# Side-chain recognition between a minibinder and antitoxin HipB

The starting design was a helical minibinder of 94 residues, set against the antitoxin HipB from Gammaproteobacteria. Every structure and binding effect described here was predicted by computation, and none was measured.

Target sequence, possibly a single domain: MLIHSPRELAFFVISQRKKLKLSQAKVGKLVGLKQQTISEFEIRPEGTQLDTLFRILSALNLDIKMLSKHEPSNNETQWTEEW

Starting binder sequence: SSKGEQIVSLVEELYSGYSEEEQKALEHTVDSVKDQFEDAGDDSEDQMKRTAKQLKSEPFHELAIQMSGNGEYAKEIIDFSLKAAEIVEKIANQ

Here is the predicted structure of the unmutated complex.
């Protein structure tokens, strides 16, 4: 999924959290954050510090992959990193 | 029972008065209240004030409408969220 804004990131995070059947409080406990910190990210992601974001992503087993808007990253290979 | 449990009980009672279709649209708001007061278990005065402010906020309403997947019930989602905020405020002032 390509994410173009903090709002789109928040929607993805909410969807992942619900998929894992985790409450905001449970996510917070996994990484030492209060429930209100998770709630504020989901509602107003543009105000969240990057350290907080990466702790939330860690709780949800999410990584960030950076892609160039102009060129494919794998134009030389087909499925070399598939698993 | 605690103030958090009273809030959840009153919000669920309000929720029960809506039609089945409206209830589906209101789930995000109900889940948010339960996450705060059942799962987190924090019914301190500061947290109740934050929750009420959040439930009244436009960003929260927009998120709840988007999570419903159906803009048809936007008015009901906003009205319900404001009523839930009033419940939180009433219990906070006891």
């Amino acid at each position: 999924m390509l994410i173009h804004s903090p709002r789109e990131l928040a929607f993805f995070v909410i969807s992942q959290r619900k998929k894992l059947k985790l409450s905001q409080a449970k996510v917070g406990k996994l990484v030492g954050l209060k429930q209100q910190t998770i709630s504020e990210f989901e509602i107003r992601p543009e105000g969240t510090q990057l350290d907080t974001l990466f702790r939330i992503l860690s709780a949800l087993n999410l990584d960030i992959k950076m892609l160039s808007k102009h060129e494919p990253s794998n134009n030389e290979t087909q499925w070399t990193e598939e698993w | 029972s605690s103030k958090g449990e009273q809030i959840v009980s009153l919000v669920e009672e309000l929720y029960s008065g809506y039609s089945e279709e409206e209830q589906k649209a209101l789930e995000h708001t109900v889940d948010s209240v339960k996450d705060q007061f059942e799962d987190a278990g924090d019914d301190s005065e500061d947290q109740m004030k934050r929750t009420a402010k959040q439930l009244k906020s436009e960003p929260f309403h927009e998120l709840a409408i988007q999570m419903s997947g159906n803009g048809e019930y936007a008015k009901e989602i906003i009205d319900f969220s404001l009523k839930a905020a009033e419940i939180v405020e009433k219990i906070a002032n006891q």

On binder helix 2, D31 formed a salt bridge with target K18, while D35, D39 and A40 lay along target S23, Q24, A25 and Q35. Helix 3 reached target Q36, S39 and I43. Helix 4 covered the hydrophobic target residues F11, I14 and I43.

Each step edited the parent sequence, meaning the best binder up to that point.

## Step 1. D35Q+Q36H+Q47F

On binder helix 2, D35 hydrogen-bonded to the backbone of target Q24 and A25, and binder Q36 grazed target Q35. Binder Q47, on helix 3, rested against target Q36. The predicted affinity of D35Q+Q36H+Q47F came out far behind that of the starting design, which remained the parent sequence.

The variant could not be placed reliably on the target. Losing a carboxylate suited to backbone NH groups may have mattered, but the edits were not tested separately.

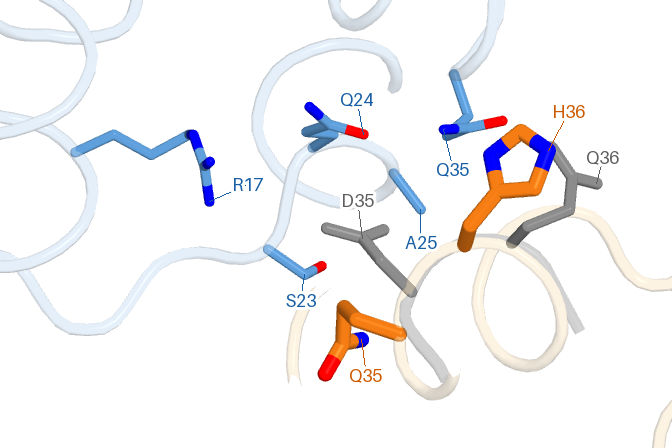
D35Q and Q36H laid onto the earlier pose near target R17, Q24, A25 and Q35, with old side chains gray, new ones orange and target residues blue. These views use one predicted model apiece and draw its polar contacts as dashes; the text follows the consensus of the predictions, so the two can differ.

## Step 2. D35E+Q66M

Besides its backbone hydrogen bonds, binder D35 touched target S23 and Q24, while binder Q66, on helix 4, lay against target F11. For D35E+Q66M, the predicted outcome was a gain of affinity, and both edits were carried forward.

Binder E35 formed a salt bridge with target R17 and kept the backbone bond to Q24, though not to A25. Binder M66 touched target R7 as well as F11, while its neighbor M67 lost contact with target K18. Either the charge pair or the more hydrophobic partner for the aromatic ring could explain the gain.

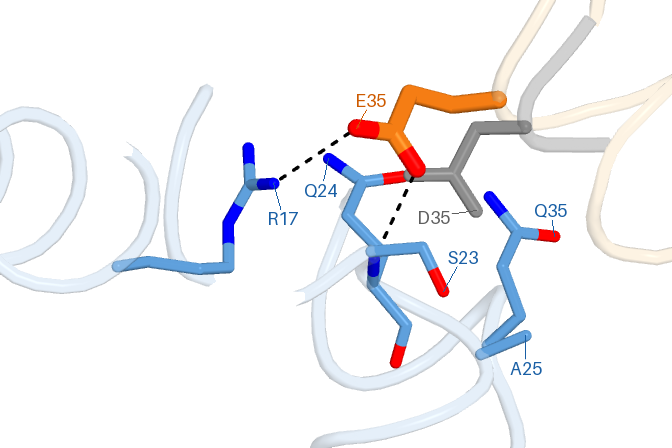
D35E beside target R17, S23, Q24 and A25.

## Step 3. E35Q+P59W

Binder E35 paired with target R17, and binder P59, on helix 4, sat against target R44. Introducing E35Q+P59W greatly decreased the predicted affinity, so the parent sequence stood.

No dependable complex emerged. Glutamine resembles glutamate in shape but lacks its charge, which suggests a lost salt bridge, although the bulky tryptophan could also have been responsible.

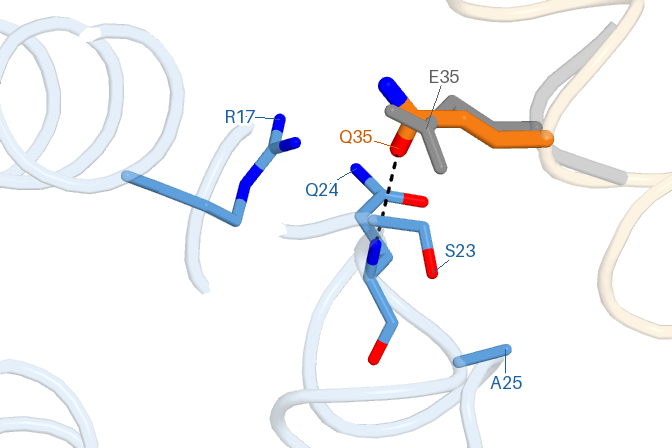
E35Q beside target R17, S23, Q24 and A25.

## Step 4. D39P+R50K

Binder D39, on helix 2, touched target S23, and binder R50, on helix 3, touched target Q36. The D39P+R50K change hurt predicted binding and was dropped.

Binder K50 still reached target Q36, but P39 made no lasting contact, and binder A40 lost its contact with target Q35. Proline lacks the backbone NH that a helix relies on, so it may have distorted this stretch.

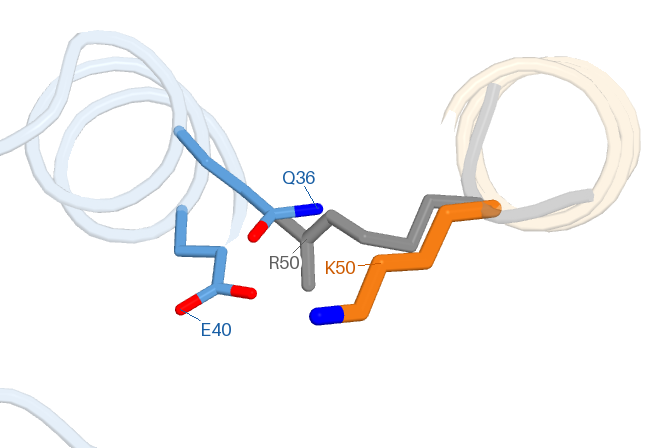
R50K beside target Q36 and E40.

## Step 5. A40S+Q54D

Binder A40, on helix 2, rested on target Q35. Binder Q54, on helix 3, hydrogen-bonded to target S39 and touched I43. The A40S+Q54D variant was predicted to bind far better and became the parent sequence.

Binder S40 kept alanine's contact. Binder D54 stayed against target I43 and exchanged the hydrogen bond for a salt bridge with target R44, despite the like charge of target E40 nearby. Elsewhere, binder H28, Q36 and D42 gained hydrogen bonds to target K18, Q35 and Q36, respectively. The whole interface may have settled more favorably, though neither edit could be credited alone.

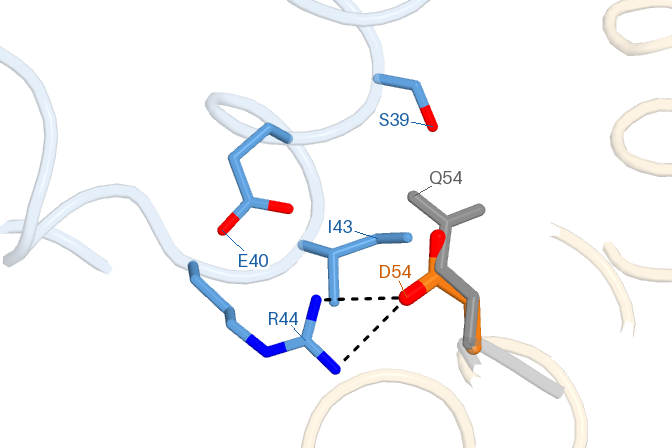
Q54D among target S39, E40, I43 and R44.

## Step 6. S40N+P59M+E62W

Binder S40 touched target Q35. On binder helix 4, P59 brushed target I43 and R44, and E62 formed a salt bridge with target R7. Had S40N+P59M+E62W been adopted, the target would have been held far more weakly, according to the prediction.

The variant's position was too uncertain for contacts to explain the loss. Every edit enlarged a side chain and one removed a charge pair, so crowding and lost attraction were both plausible.

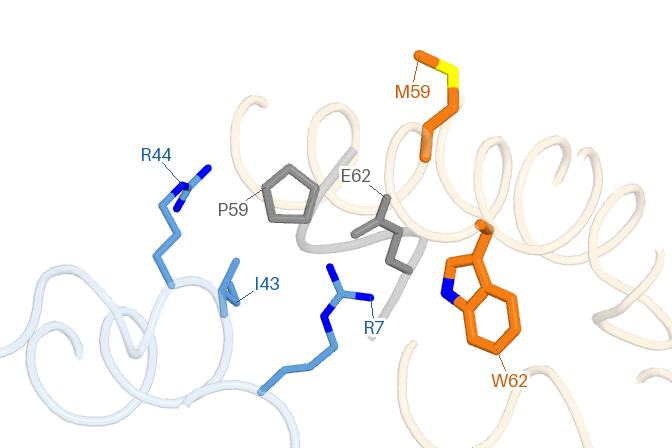
E62W and P59M laid onto the earlier pose near target R7, I43 and R44.

## Step 7. E35K+D42G+F60Y

Binder E35 paired with target R17, the binder's loop residue D42 hydrogen-bonded to target Q36, and binder F60, on helix 4, covered target I43. The computed affinity of E35K+D42G+F60Y came out far behind that of the parent sequence, which was kept.

No reliable binding arrangement was found. Charge reversal beside target R17 was a likely cause, since lysine would repel arginine. Glycine also removed a hydrogen-bonding side chain, and the tyrosine's part could not be judged from this variant.

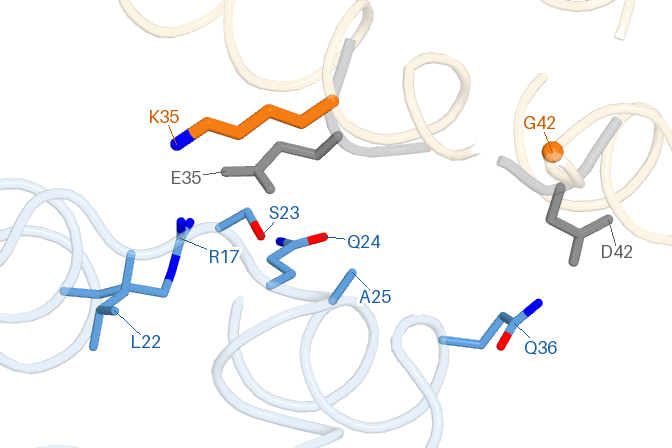
E35K and D42G laid onto the earlier pose near target R17, S23, Q24 and Q36.

## Step 8. D39Y+Q47V+M67Q

Binder D39 touched target S23, and binder Q47 hydrogen-bonded to target Q35 and Q36. Binder M67, on helix 4, lay across target F11 and I14. For D39Y+Q47V+M67Q, the predicted outcome was a large loss of affinity, and the edits were discarded.

Binder Y39 still met target S23, but V47 only skimmed target Q36, and Q67 retained target I14 alone. Binder H28, Q36 and D42 lost hydrogen bonds, although binder R50 gained a salt bridge with target E40. The variant probably suffered from mismatched polarity, with valine facing amides and glutamine facing a hydrophobic patch.

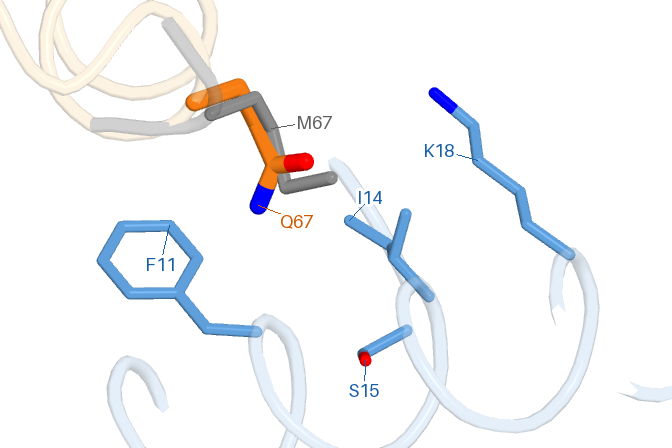
M67Q beside target F11, I14, S15 and K18.

## Step 9. D31P+D54E

Binder D31 and D54 formed salt bridges with target K18 and R44, respectively. Introducing D31P+D54E sharply decreased the computed affinity, leaving the parent sequence unchanged.

The complex could not be modelled with confidence. Proline removed a charge and may have disrupted helix 2, so the result said little about the longer acid at binder position 54.

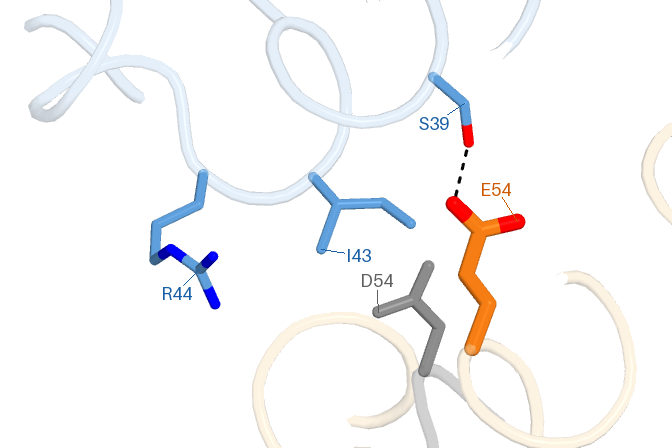
D54E beside target S39, I43 and R44.

## Step 10. E35W+M67Q

Binder E35 engaged target R17, S23 and Q24, while binder M67 covered target F11 and I14. The E35W+M67Q change badly hurt predicted binding and was not retained.

The variant had no well-defined position on the target. A large aromatic ring at a polar site and an amide at a hydrophobic one could each have contributed.

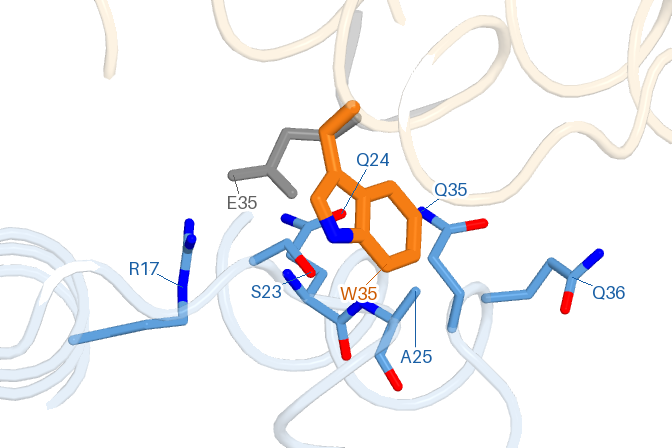
E35W laid onto the earlier pose near target R17, S23, Q24 and A25.

## Step 11. Q36N+F60Y+L63A

Binder Q36 hydrogen-bonded to target Q35 and S39. On binder helix 4, F60 touched target I43, and L63 touched target I14 and I43. The Q36N+F60Y+L63A variant was predicted to bind better, and all three edits entered the parent sequence.

Binder N36 kept the bond to target Q35, Y60 stayed on target I43, and A63 only grazed target R7 and E42. Binder H28, P59 and M66 gained contacts with target I14, R44 and E8, respectively, while binder E62 lost its salt bridge. The edited residues' own contacts did not explain the gain, though smaller side chains may have let others settle closer. Tyrosine's acceptance here pointed toward the other edits as the trouble in step 7.

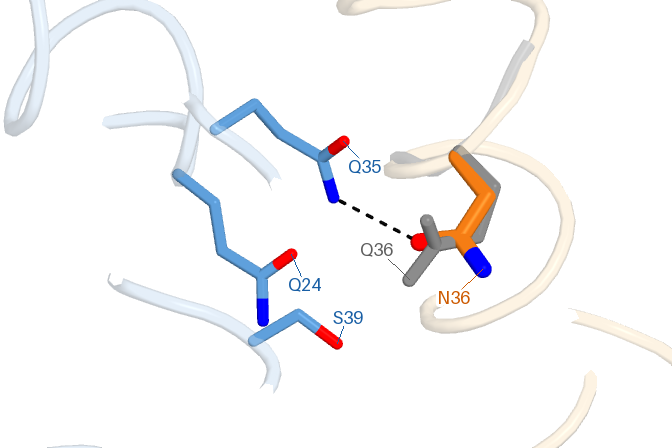
Binder Q36N beside target Q24, Q35 and S39.

## Step 12. E35D+D46E+A74E

Binder E35 paired with target R17. Binder D46, on helix 3, scarcely reached target Q36, and binder A74, on helix 5, had no persistent contact. Had E35D+D46E+A74E been adopted, the predicted hold on the target would have been about equally tight. The parent sequence was kept.

Binder D35 preserved both the salt bridge and the bond to the target Q24 backbone. Neither new glutamate engaged the target steadily, and binder P59 lost its contact with target R44. Either acid therefore seemed to serve at position 35 in this setting.

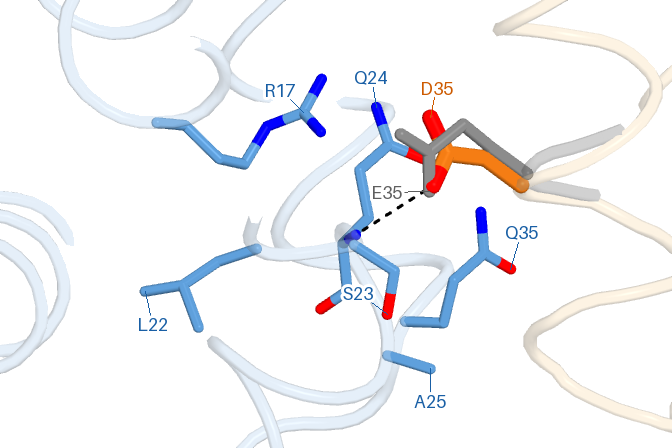
E35D beside target R17, S23, Q24 and A25.

## Step 13. E35W+N36Q+E62Q

Binder E35 held target R17 and the Q24 backbone, binder N36 hydrogen-bonded to target Q35, and binder E62 lightly touched target R7. The predicted affinity of E35W+N36Q+E62Q came out far behind that of the parent sequence, and the variant was set aside.

No trustworthy arrangement emerged. Glutamine at binder position 36 had been tolerated earlier, and E62 made little contact, so suspicion fell mainly on E35W, shared with step 10.

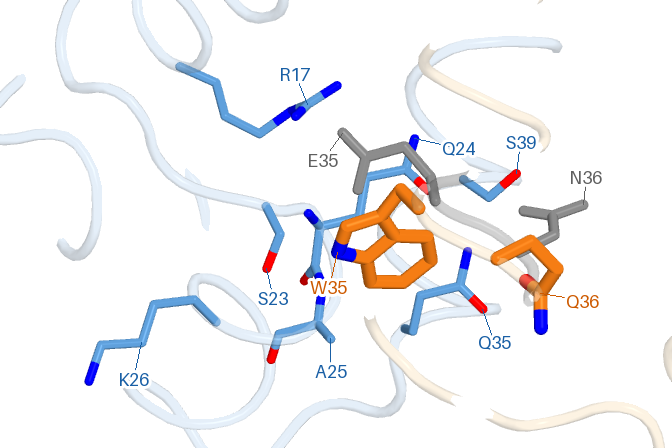
E35W and N36Q laid onto the earlier pose near target R17, Q24, Q35 and S39.

## Step 14. D31T+D54Q+E62I

Binder D31 paired with target K18, and binder E62 brushed target R7. Binder D54 lay against target I43 and near E40, no longer bridging to R44. For D31T+D54Q+E62I, the predicted outcome was a large loss of affinity, so none of the edits was kept.

Binder T31 hardly reached target K18, Q54 regained its hydrogen bond to target S39, and I62 leaned on target R7. The broken salt bridge to K18 offered one explanation. Removing three acids may also have weakened the broader attraction to this largely basic surface.

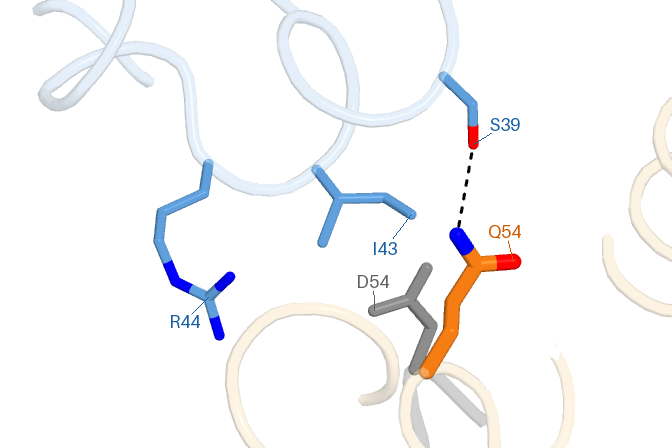
D54Q beside target S39, I43 and R44.

## Step 15. D54L+P59I

Binder D54 and P59 rested against target I43 and R44, respectively. Introducing D54L+P59I greatly decreased the expected affinity, and the parent sequence stood.

Without a reliable model of the complex, the cause stayed open. The branched hydrophobic side chains may have crowded the site, or the acid's charge may have mattered even without a direct partner.

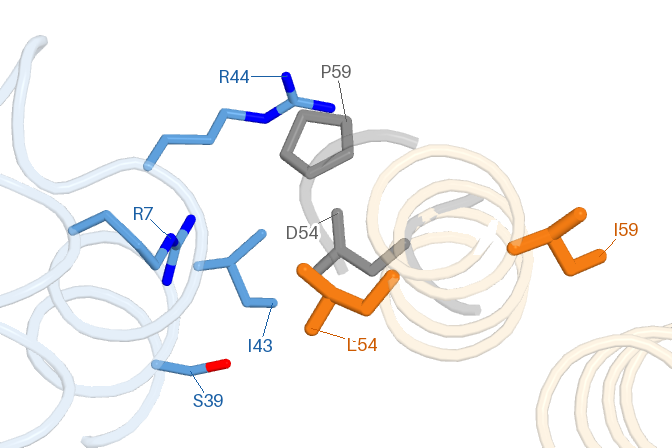
D54L and P59I laid onto the earlier pose near target R7, S39, I43 and R44.

## Step 16. H28F+S40N

On binder helix 2, H28 touched target I14 and hydrogen-bonded to target K18, while S40 met target Q35. The H28F+S40N change hurt predicted binding and was not carried forward.

Binder F28 lay against both of histidine's partners but could not form the hydrogen bond. Binder N40 added a contact with target A25 and a hydrogen bond to target Q35. These additions perhaps failed to offset the lost bond to lysine, or asparagine itself fitted less well than serine.

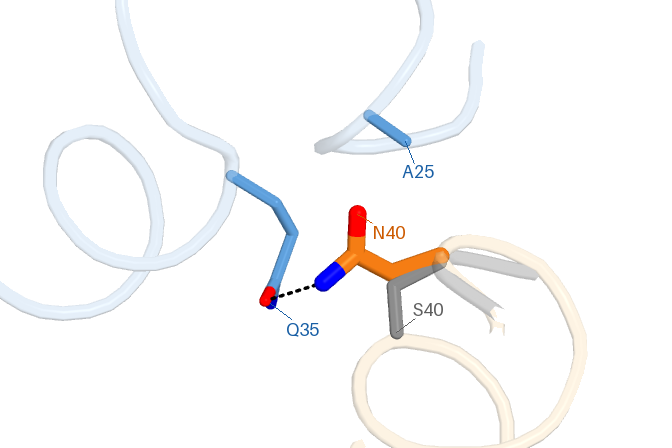
S40N beside target A25 and Q35.

## The final design and what the target favors

The best design came from step 11. It carried D35E+Q36N+A40S+Q54D+F60Y+L63A+Q66M, had a confidently modelled interface, and was predicted to bind far better than the start.

Final binder sequence: SSKGEQIVSLVEELYSGYSEEEQKALEHTVDSVKENFEDSGDDSEDQMKRTAKDLKSEPYHEAAIMMSGNGEYAKEIIDFSLKAAEIVEKIANQ

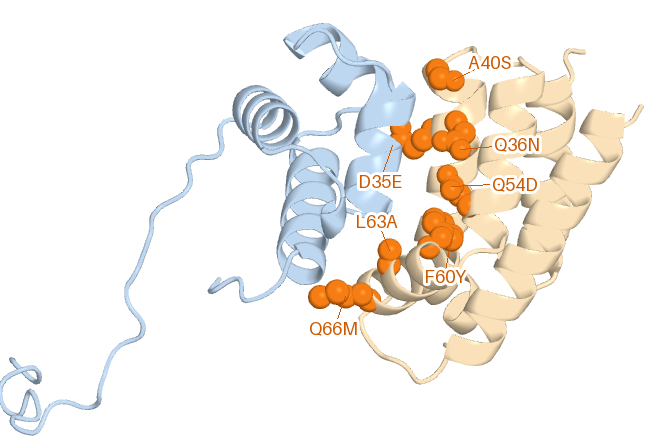
The final complex, with the target pale blue, the binder pale orange and side chains that differ from the start as orange spheres.

The predictions favored acids on binder helix 2 facing the target's basic residues: aspartate at position 31 for target K18, and either acid at 35 for target R17 and the Q24 backbone. They also favored aspartate at binder position 54, beside target I43 and R44, although no edit was tested alone.

Around these, the preferred binder offered hydrogen bonds from H28 to target K18, and from N36, D42 and Q47 to the target's Q35 and Q36 pair, with a small serine at position 40. Binder methionines 66 and 67 covered the target's F11 and I14 patch, and an aromatic ring at binder position 60 covered target I43. Position 63 could be small.

The predictions disfavored variants that neutralized or reversed the charge at binder position 35, put proline into helix 2, replaced P59 with something bulkier, made position 67 polar, or exchanged the hydrogen-bonding side chains at 28 and 47 for hydrophobic ones.